The starting design was a 70-residue helical minibinder directed at the damage-inducible protein DinB from Helicobacter.

Target sequence: MKETLLLQAQYNQLANENMFATFKKCSKEELYKDCGLYFGSVMQTAEHILCEDIELVLGRFSAFASKPLEGVEEILQTLNLEEGKLQSAIYEGMHRLKSAFYEDMGAFEALRAKVDSKIIELIESIEDFKSIETFAFPGVEFKKSRGFFILALLNHATHHRGQIAAALDIRKIENDFNGMFG

Starting binder sequence: LKEEARKNLQRFIAWKGLKDVDEALEYVIENSQVELSEESKKAARKVSNSLSLEDKFVYVAGLASFLLGQ

Co-folded model of the target and the binder:
Amino acid sequence: MKETLLLQAQYNQLANENMFATFKKCSKEELYKDCGLYFGSVMQTAEHILCEDIELVLGRFSAFASKPLEGVEEILQTLNLEEGKLQSAIYEGMHRLKSAFYEDMGAFEALRAKVDSKIIELIESIEDFKSIETFAFPGVEFKKSRGFFILALLNHATHHRGQIAAALDIRKIENDFNGMFG
Amino acid sequence: LKEEARKNLQRFIAWKGLKDVDEALEYVIENSQVELSEESKKAARKVSNSLSLEDKFVYVAGLASFLLGQ
């Protein structure tokens, strides 16, 4: 299971790099145009992927690691957070950063790259993917294996990148980040 | 944050042909990708009913993210 999830996480890293290479060829107007996606624009969809990945990795799945993940303090500093902050603070930190991402896509790209590295580090550190973990949201609780939660994390990102690619295709904007073969 | 949740969930409500955020909650808990017990569904309704309209949009949008893969 670890080997398969690492291949998917390495694809996720490469796909995000290629997605930002595509974004750099686009104007801000093109990236933030409401094109009918759930989150409106391709850029807002990309922001959603990152926000969820940070919340899940730092707020929940880091507990699956056999050793503490390195470099988390740098991410917390970027979000203007102290270690041990509530999950809601992560979402507010990301919301504040959206204005900065609008002004500086390089900052967005850099944060995405740091989080992609943490996802790979997390998967490498997990010793037992079959262990059952509880996922809790107010009023809602369910149990799945660690392997399920990691797969769901990576599948969610792939799902939304597919939406981004489809929106770009419809507008005749060239892109090449959807395949595992690169 | 609350304005984004309202805008996004209102789009979802329109796409699914639902009437309001309360119907959106019912849609989300009944169509969850993970099986929910009846106790969890009752608890989710109770949480939602205790919230202001604006906070209800945030709550239901969050459930849609985790239970429907949004």

The binder sat across two main patches. On its first helix, Asn8, Phe12 and Trp15 gathered around Tyr38 in a target loop, while Arg11 formed a salt bridge with target Asp34. On its fourth helix, Tyr59, Leu63 and Phe66 covered a hydrophobic surface around target Phe137, and the binder's loop residue Val34 extended that coverage toward target Phe142. All structures and binding outcomes here are predictions, with no affinity measurements behind them.

## Variant 1: E4R/V34R

The E4R/V34R variant's predicted binding fell far below that of the starting design, which remained the template, the best design so far. Binder Glu4, on helix 1, had made no lasting contact, whereas Val34 had rested against target Phe142, Lys144 and Phe148. The variant could not be placed reliably. Arginine at 34 may suit neither the aromatic rings nor the lysine's like charge, but the substitutions were not separated.

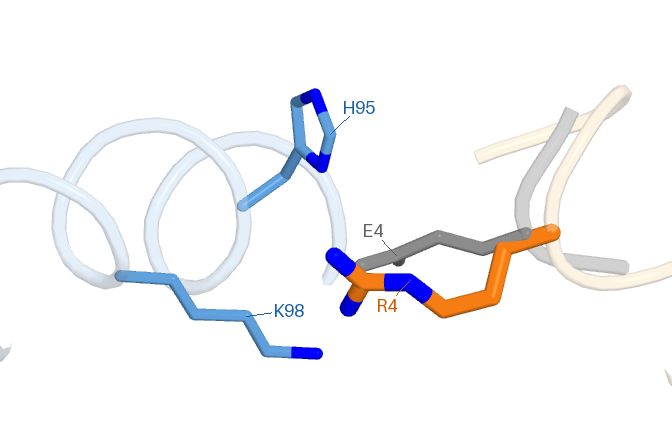
E4R near target His95 and Lys98, with the old side chain gray, the new one orange and target residues blue. These views use one predicted model apiece and draw its polar contacts as dashes; the description keeps to bonds found in a majority of the models.

## Variant 2: A43G

The A43G variant's affinity was estimated to be far higher than the template's. Binder Ala43, on helix 3, had pressed against target Gly139, which glycine only grazed. Binder Ser40 now packed against target Val140, and binder Leu67 against target Phe142. Removing a methyl group probably let the surfaces settle closer together. This variant became the template.

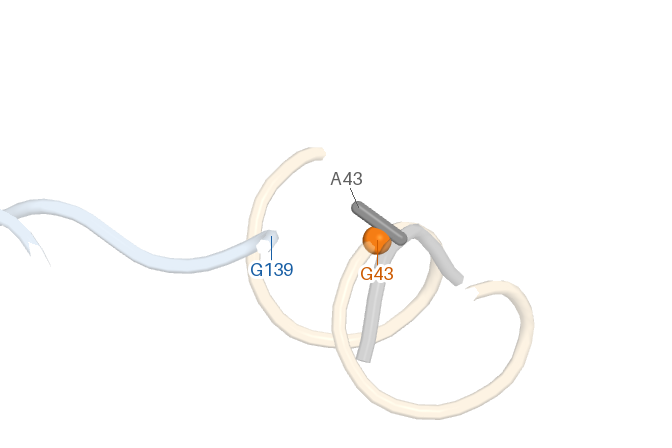
A43G beside target Gly139.

## Variant 3: F12V/S65P

Following F12V/S65P, the complex was predicted to be far less stable. Valine kept binder position 12 against target Tyr38, but proline lost the hydrogen bond from binder Ser65 to target Glu52. The binder shifted, and its Asn8, Arg11 and Val34 lost contacts despite gains elsewhere. Proline cannot donate a backbone hydrogen bond and may have distorted helix 4, although F12V could have contributed.

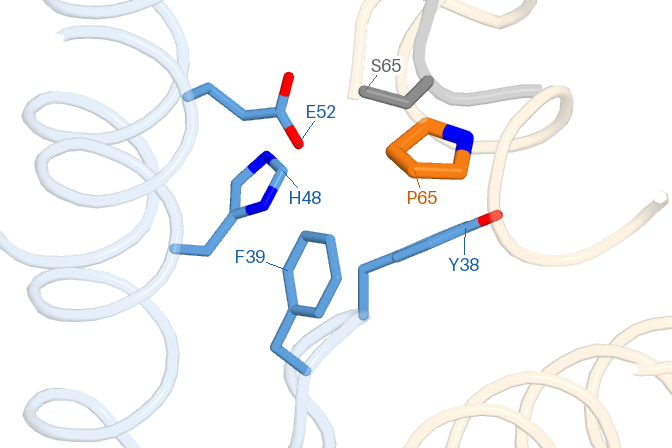
S65P with target Tyr38, Phe39, His48 and Glu52.

## Variant 4: R11I/F66W

R11I/F66W produced much weaker computed binding. Isoleucine gave up binder Arg11's salt bridge to target Asp34 and its hydrogen bond to the target Leu37 backbone. Tryptophan kept binder Phe66's contacts with target Leu56, Phe135 and Phe137 and also reached target Glu52. The lost polar anchor is a plausible cause, though the larger ring may also have fitted poorly.

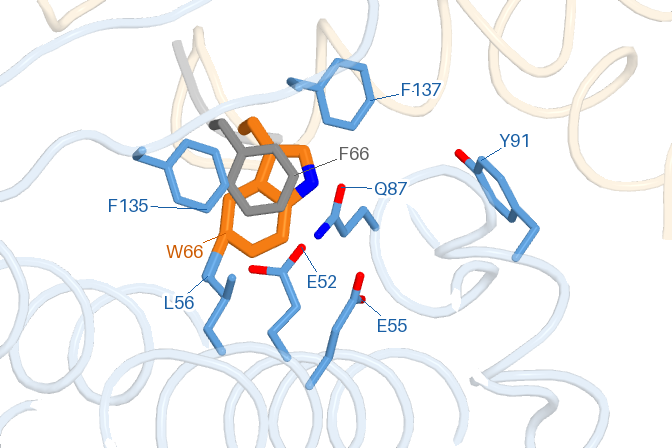
F66W among target residues including Glu52, Leu56, Phe135 and Phe137.

## Variant 5: S40M

When S40M was modeled, the complex was strongly destabilized. Binder Ser40, on helix 3, had touched target Val140 and hydrogen-bonded to the target Glu141 backbone. Methionine merely brushed that strand, and binder Val34 lost contact with target Lys144 and Phe148. A long side chain without a hydroxyl apparently could not reproduce serine's close fit.

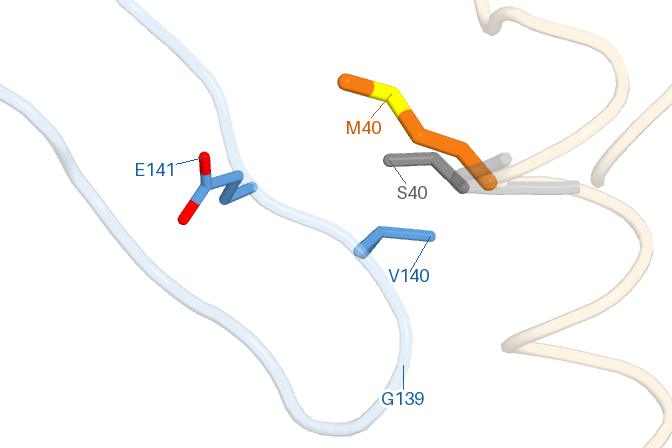
S40M beside target Gly139, Val140 and Glu141.

## Variant 6: L1K/S40Y

In the L1K/S40Y variant, the predicted interaction was greatly weakened, and no dependable binding arrangement emerged. The binder's terminal Leu1 had only skimmed target Glu92 and His95, while its Ser40 had held the target strand. Tyrosine may have been too bulky there, consistent with S40M, but an effect of L1K cannot be excluded.

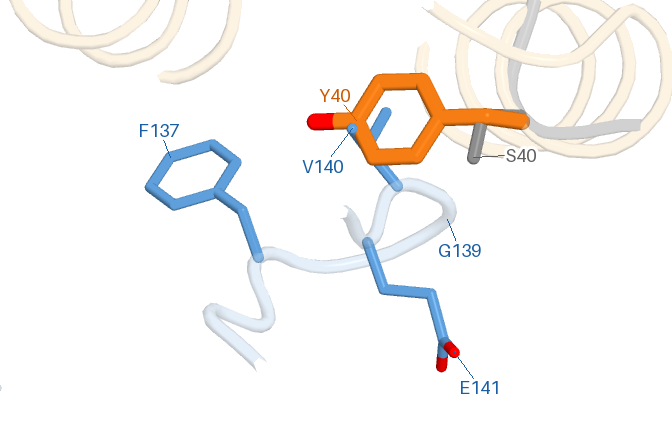
S40Y laid onto the template's pose, with target Phe137, Gly139, Val140 and Glu141.

## Variant 7: L9V

The L9V variant's modeled binding roughly paralleled the template's. Leucine and valine at this helix 1 position both made only glancing contact with target Tyr38, so shortening the side chain presumably changed little. The template stayed as it was, carrying only A43G.

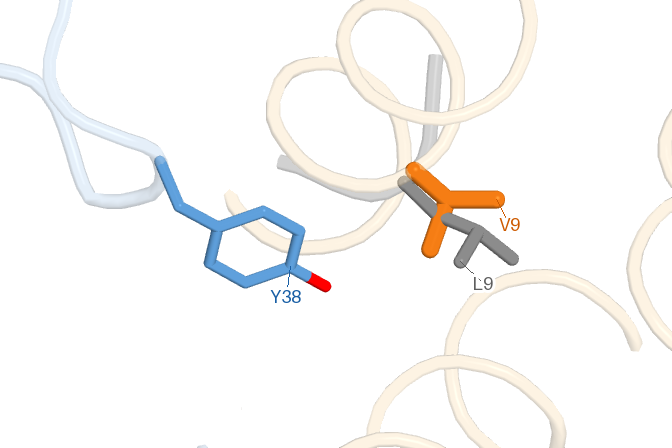
L9V near target Tyr38.

## Variant 8: F66D/Q70K

The F66D/Q70K variant's affinity was estimated to be far lower than the template's, and its placement was uncertain. Binder Phe66 had nestled against target Leu56, Phe135 and Phe137, while the binder's terminal Gln70 had touched target Tyr38 and hydrogen-bonded through its own backbone to target His48. Burying aspartate among hydrophobic groups is generally costly, which could explain the result, though Q70K was never tested alone.

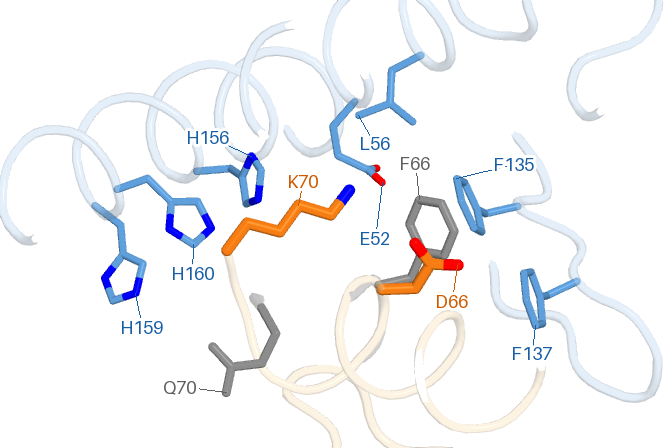
F66D/Q70K laid onto the template's pose, with target residues including Leu56, Phe135, Phe137 and His156.

## Variant 9: F12G/A61R

Following F12G/A61R, the complex was predicted to be more stable. Glycine surrendered most of binder Phe12's contact with target Tyr38. On helix 4, however, where alanine had scarcely reached that tyrosine, binder Arg61 hydrogen-bonded to it and lay against both it and target Phe39. Binder Asn8 and Arg11 also gained contacts with the tyrosine, while binder Gln70 lost its own. Removing the phenyl ring may have made room for arginine, but neither substitution can be credited alone. Both entered the template.

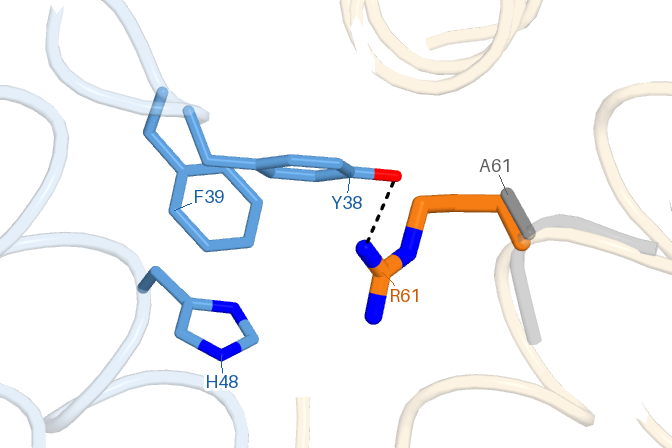
A61R with target Tyr38, Phe39 and His48.

## Variant 10: E4A

E4A produced weaker predicted binding. Although binder Glu4 had lacked a steady partner in the starting design, in this template it formed a salt bridge with target Lys98. Alanine made no lasting contact, so losing that charge pair probably explains the decline.

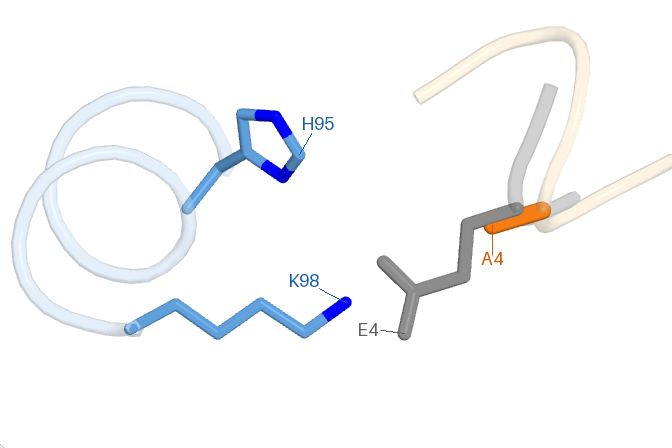
E4A near target His95 and Lys98.

## Variant 11: L1H/V34D

When L1H/V34D was modeled, the complex was greatly destabilized. Binder residue 1 moved from target Glu92 to Tyr91. Binder Asp34 gained a salt bridge with target Lys144 but lost valine's contact with target Phe148, and binder Asn8 and Arg61 lost hydrogen bonds to target Tyr38. The new charge pair apparently could not repay these losses, whichever substitution caused them.

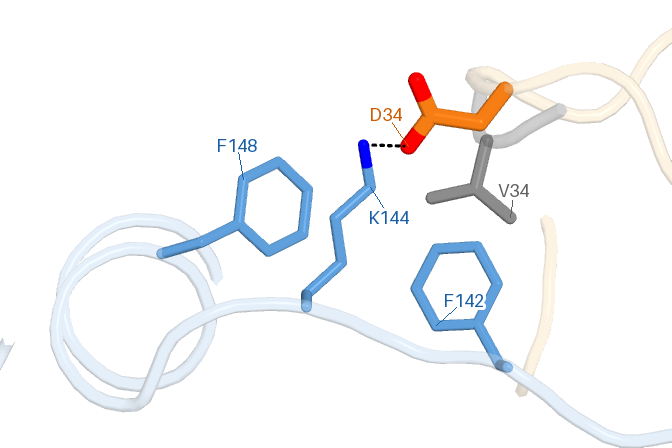
V34D with target Phe142, Lys144 and Phe148.

## Variant 12: W15R/S40N

In the W15R/S40N variant, the computed interaction was weakened. Binder Trp15 had covered target Leu37 and Tyr38, whereas arginine hydrogen-bonded to the target Gly36 backbone. Binder Asn40 kept serine's contacts, but binder Asn8, Arg61 and Leu63 lost some of theirs. Losing tryptophan's broad ring may have loosened the hold on the loop, though asparagine's extra size could also have mattered.

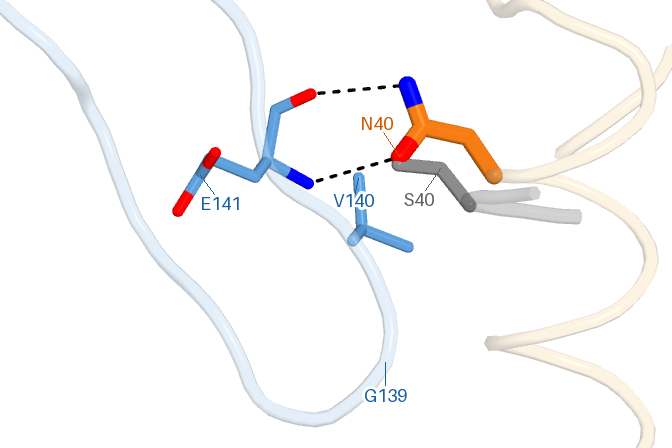
S40N beside target Gly139, Val140 and Glu141.

## Variant 13: A44G

The A44G variant underperformed the template by a wide margin in predicted binding, and yielded no reliable pose. Binder Ala44 had only grazed target Gly139 and Val140, so its contacts do not explain the result. A second glycine beside binder Gly43 may have made helix 3 too flexible.

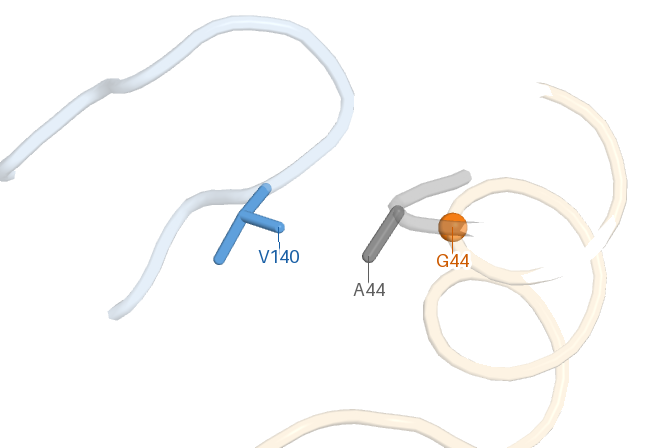
A44G laid onto the template's pose, near target Val140.

## Variant 14: G43S

The G43S variant's affinity was estimated to be lower than the template's. Serine packed against target Gly139, which glycine had hardly touched, and hydrogen-bonded to its backbone. Yet binder Ser40 lost its hold on target Val140 and Glu141, and binder Arg61 its hydrogen bond to target Tyr38. Like the original alanine, serine seemed to prop the surfaces apart.

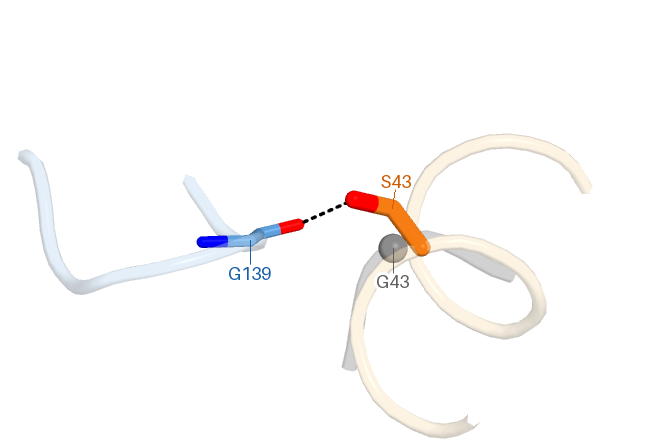
G43S beside target Gly139.

## Variant 15: L63K

Following L63K, the modeled complex was far less stable. Binder Leu63, on helix 4, had lain against target Phe137 and Val140, and the lysine variant could not be positioned with confidence. A charge there would probably have to shed water without finding a compensating partner.

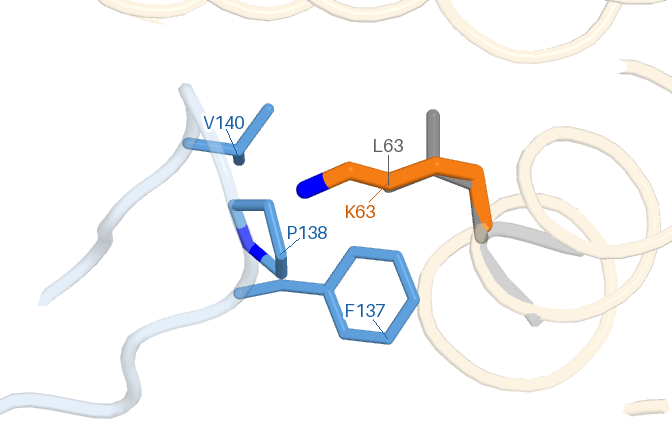
L63K laid onto the template's pose, with target Phe137, Pro138 and Val140.

## Variant 16: L9V/S65T

L9V/S65T produced tighter predicted binding. Binder position 9 still only brushed target Tyr38, while binder Thr65 packed against target Glu52 in place of serine's hydrogen bond. Binder Asn8 gained a hydrogen bond to the target Tyr38 backbone, and binder Gln70 regained contact with that tyrosine and bonded through its backbone to target His156. The neutral result for L9V alone points to threonine's added methyl group, although that comparison used an earlier template. Both substitutions were carried forward.

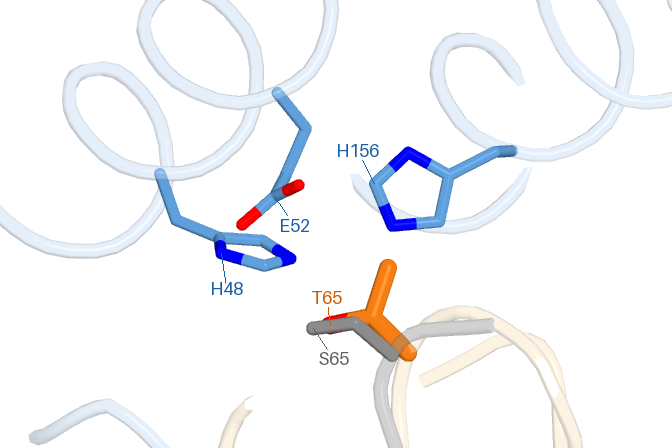
S65T with target His48, Glu52 and His156.

## Variant 17: Y59I

When Y59I was modeled, the complex was severely destabilized, leaving no trustworthy pose. Binder Tyr59, on helix 4, had packed against target Phe137 and Pro138 and hydrogen-bonded to the proline's backbone. Isoleucine offers neither a ring nor a hydroxyl, suggesting that hydrophobicity alone was insufficient.

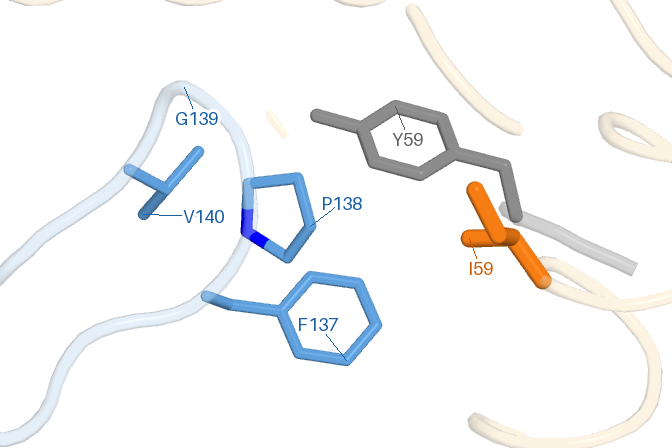
Y59I laid onto the template's pose, with target Phe137, Pro138, Gly139 and Val140.

## What this target wants from a binder

The best design was variant 16, which carried L9V/F12G/A43G/A61R/S65T. It was predicted to bind far better than the starting design, through a confidently modeled interface.

Final binder sequence: LKEEARKNVQRGIAWKGLKDVDEALEYVIENSQVELSEESKKGARKVSNSLSLEDKFVYVRGLATFLLGQ

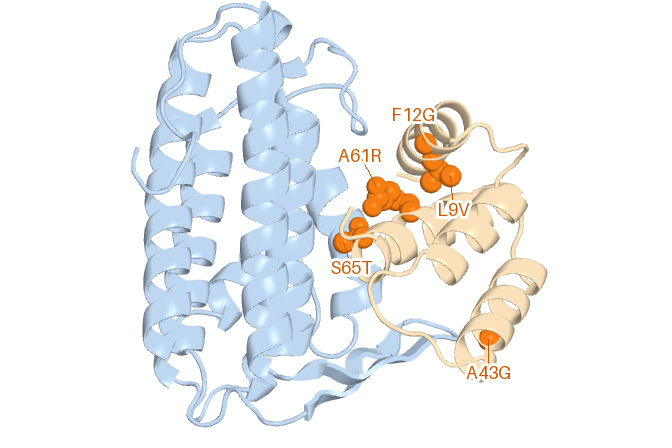
The final complex, with the target pale blue, the binder pale orange and side chains that differ from the start as orange spheres.

Along the target's hydrophobic surface around Phe137 and Phe142, the predictions favor nonpolar binder side chains at 34, 63, 66 and 67, and a tyrosine at 59 that both packs and hydrogen-bonds. Binder helix 3 appears to need a close approach, with a small hydrogen-bonding serine at 40, glycine at 43 and alanine retained at 44.

Around target Tyr38, they favor binder Asn8, the broad ring of Trp15, and Arg61 paired with Gly12, although in the final model that arginine kept only its packing against target Phe39. Binder Arg11 and Glu4 supply complementary charges for target Asp34 and Lys98, respectively, and binder Thr65 appears to suit target Glu52.

The predictions argue against charges on the binder's hydrophobic face, bulk at 40 or 43, and probably helix-weakening residues at 44 or 65. They also suggest judging any new hydrogen bond or salt bridge by what happens to the rest of the interface.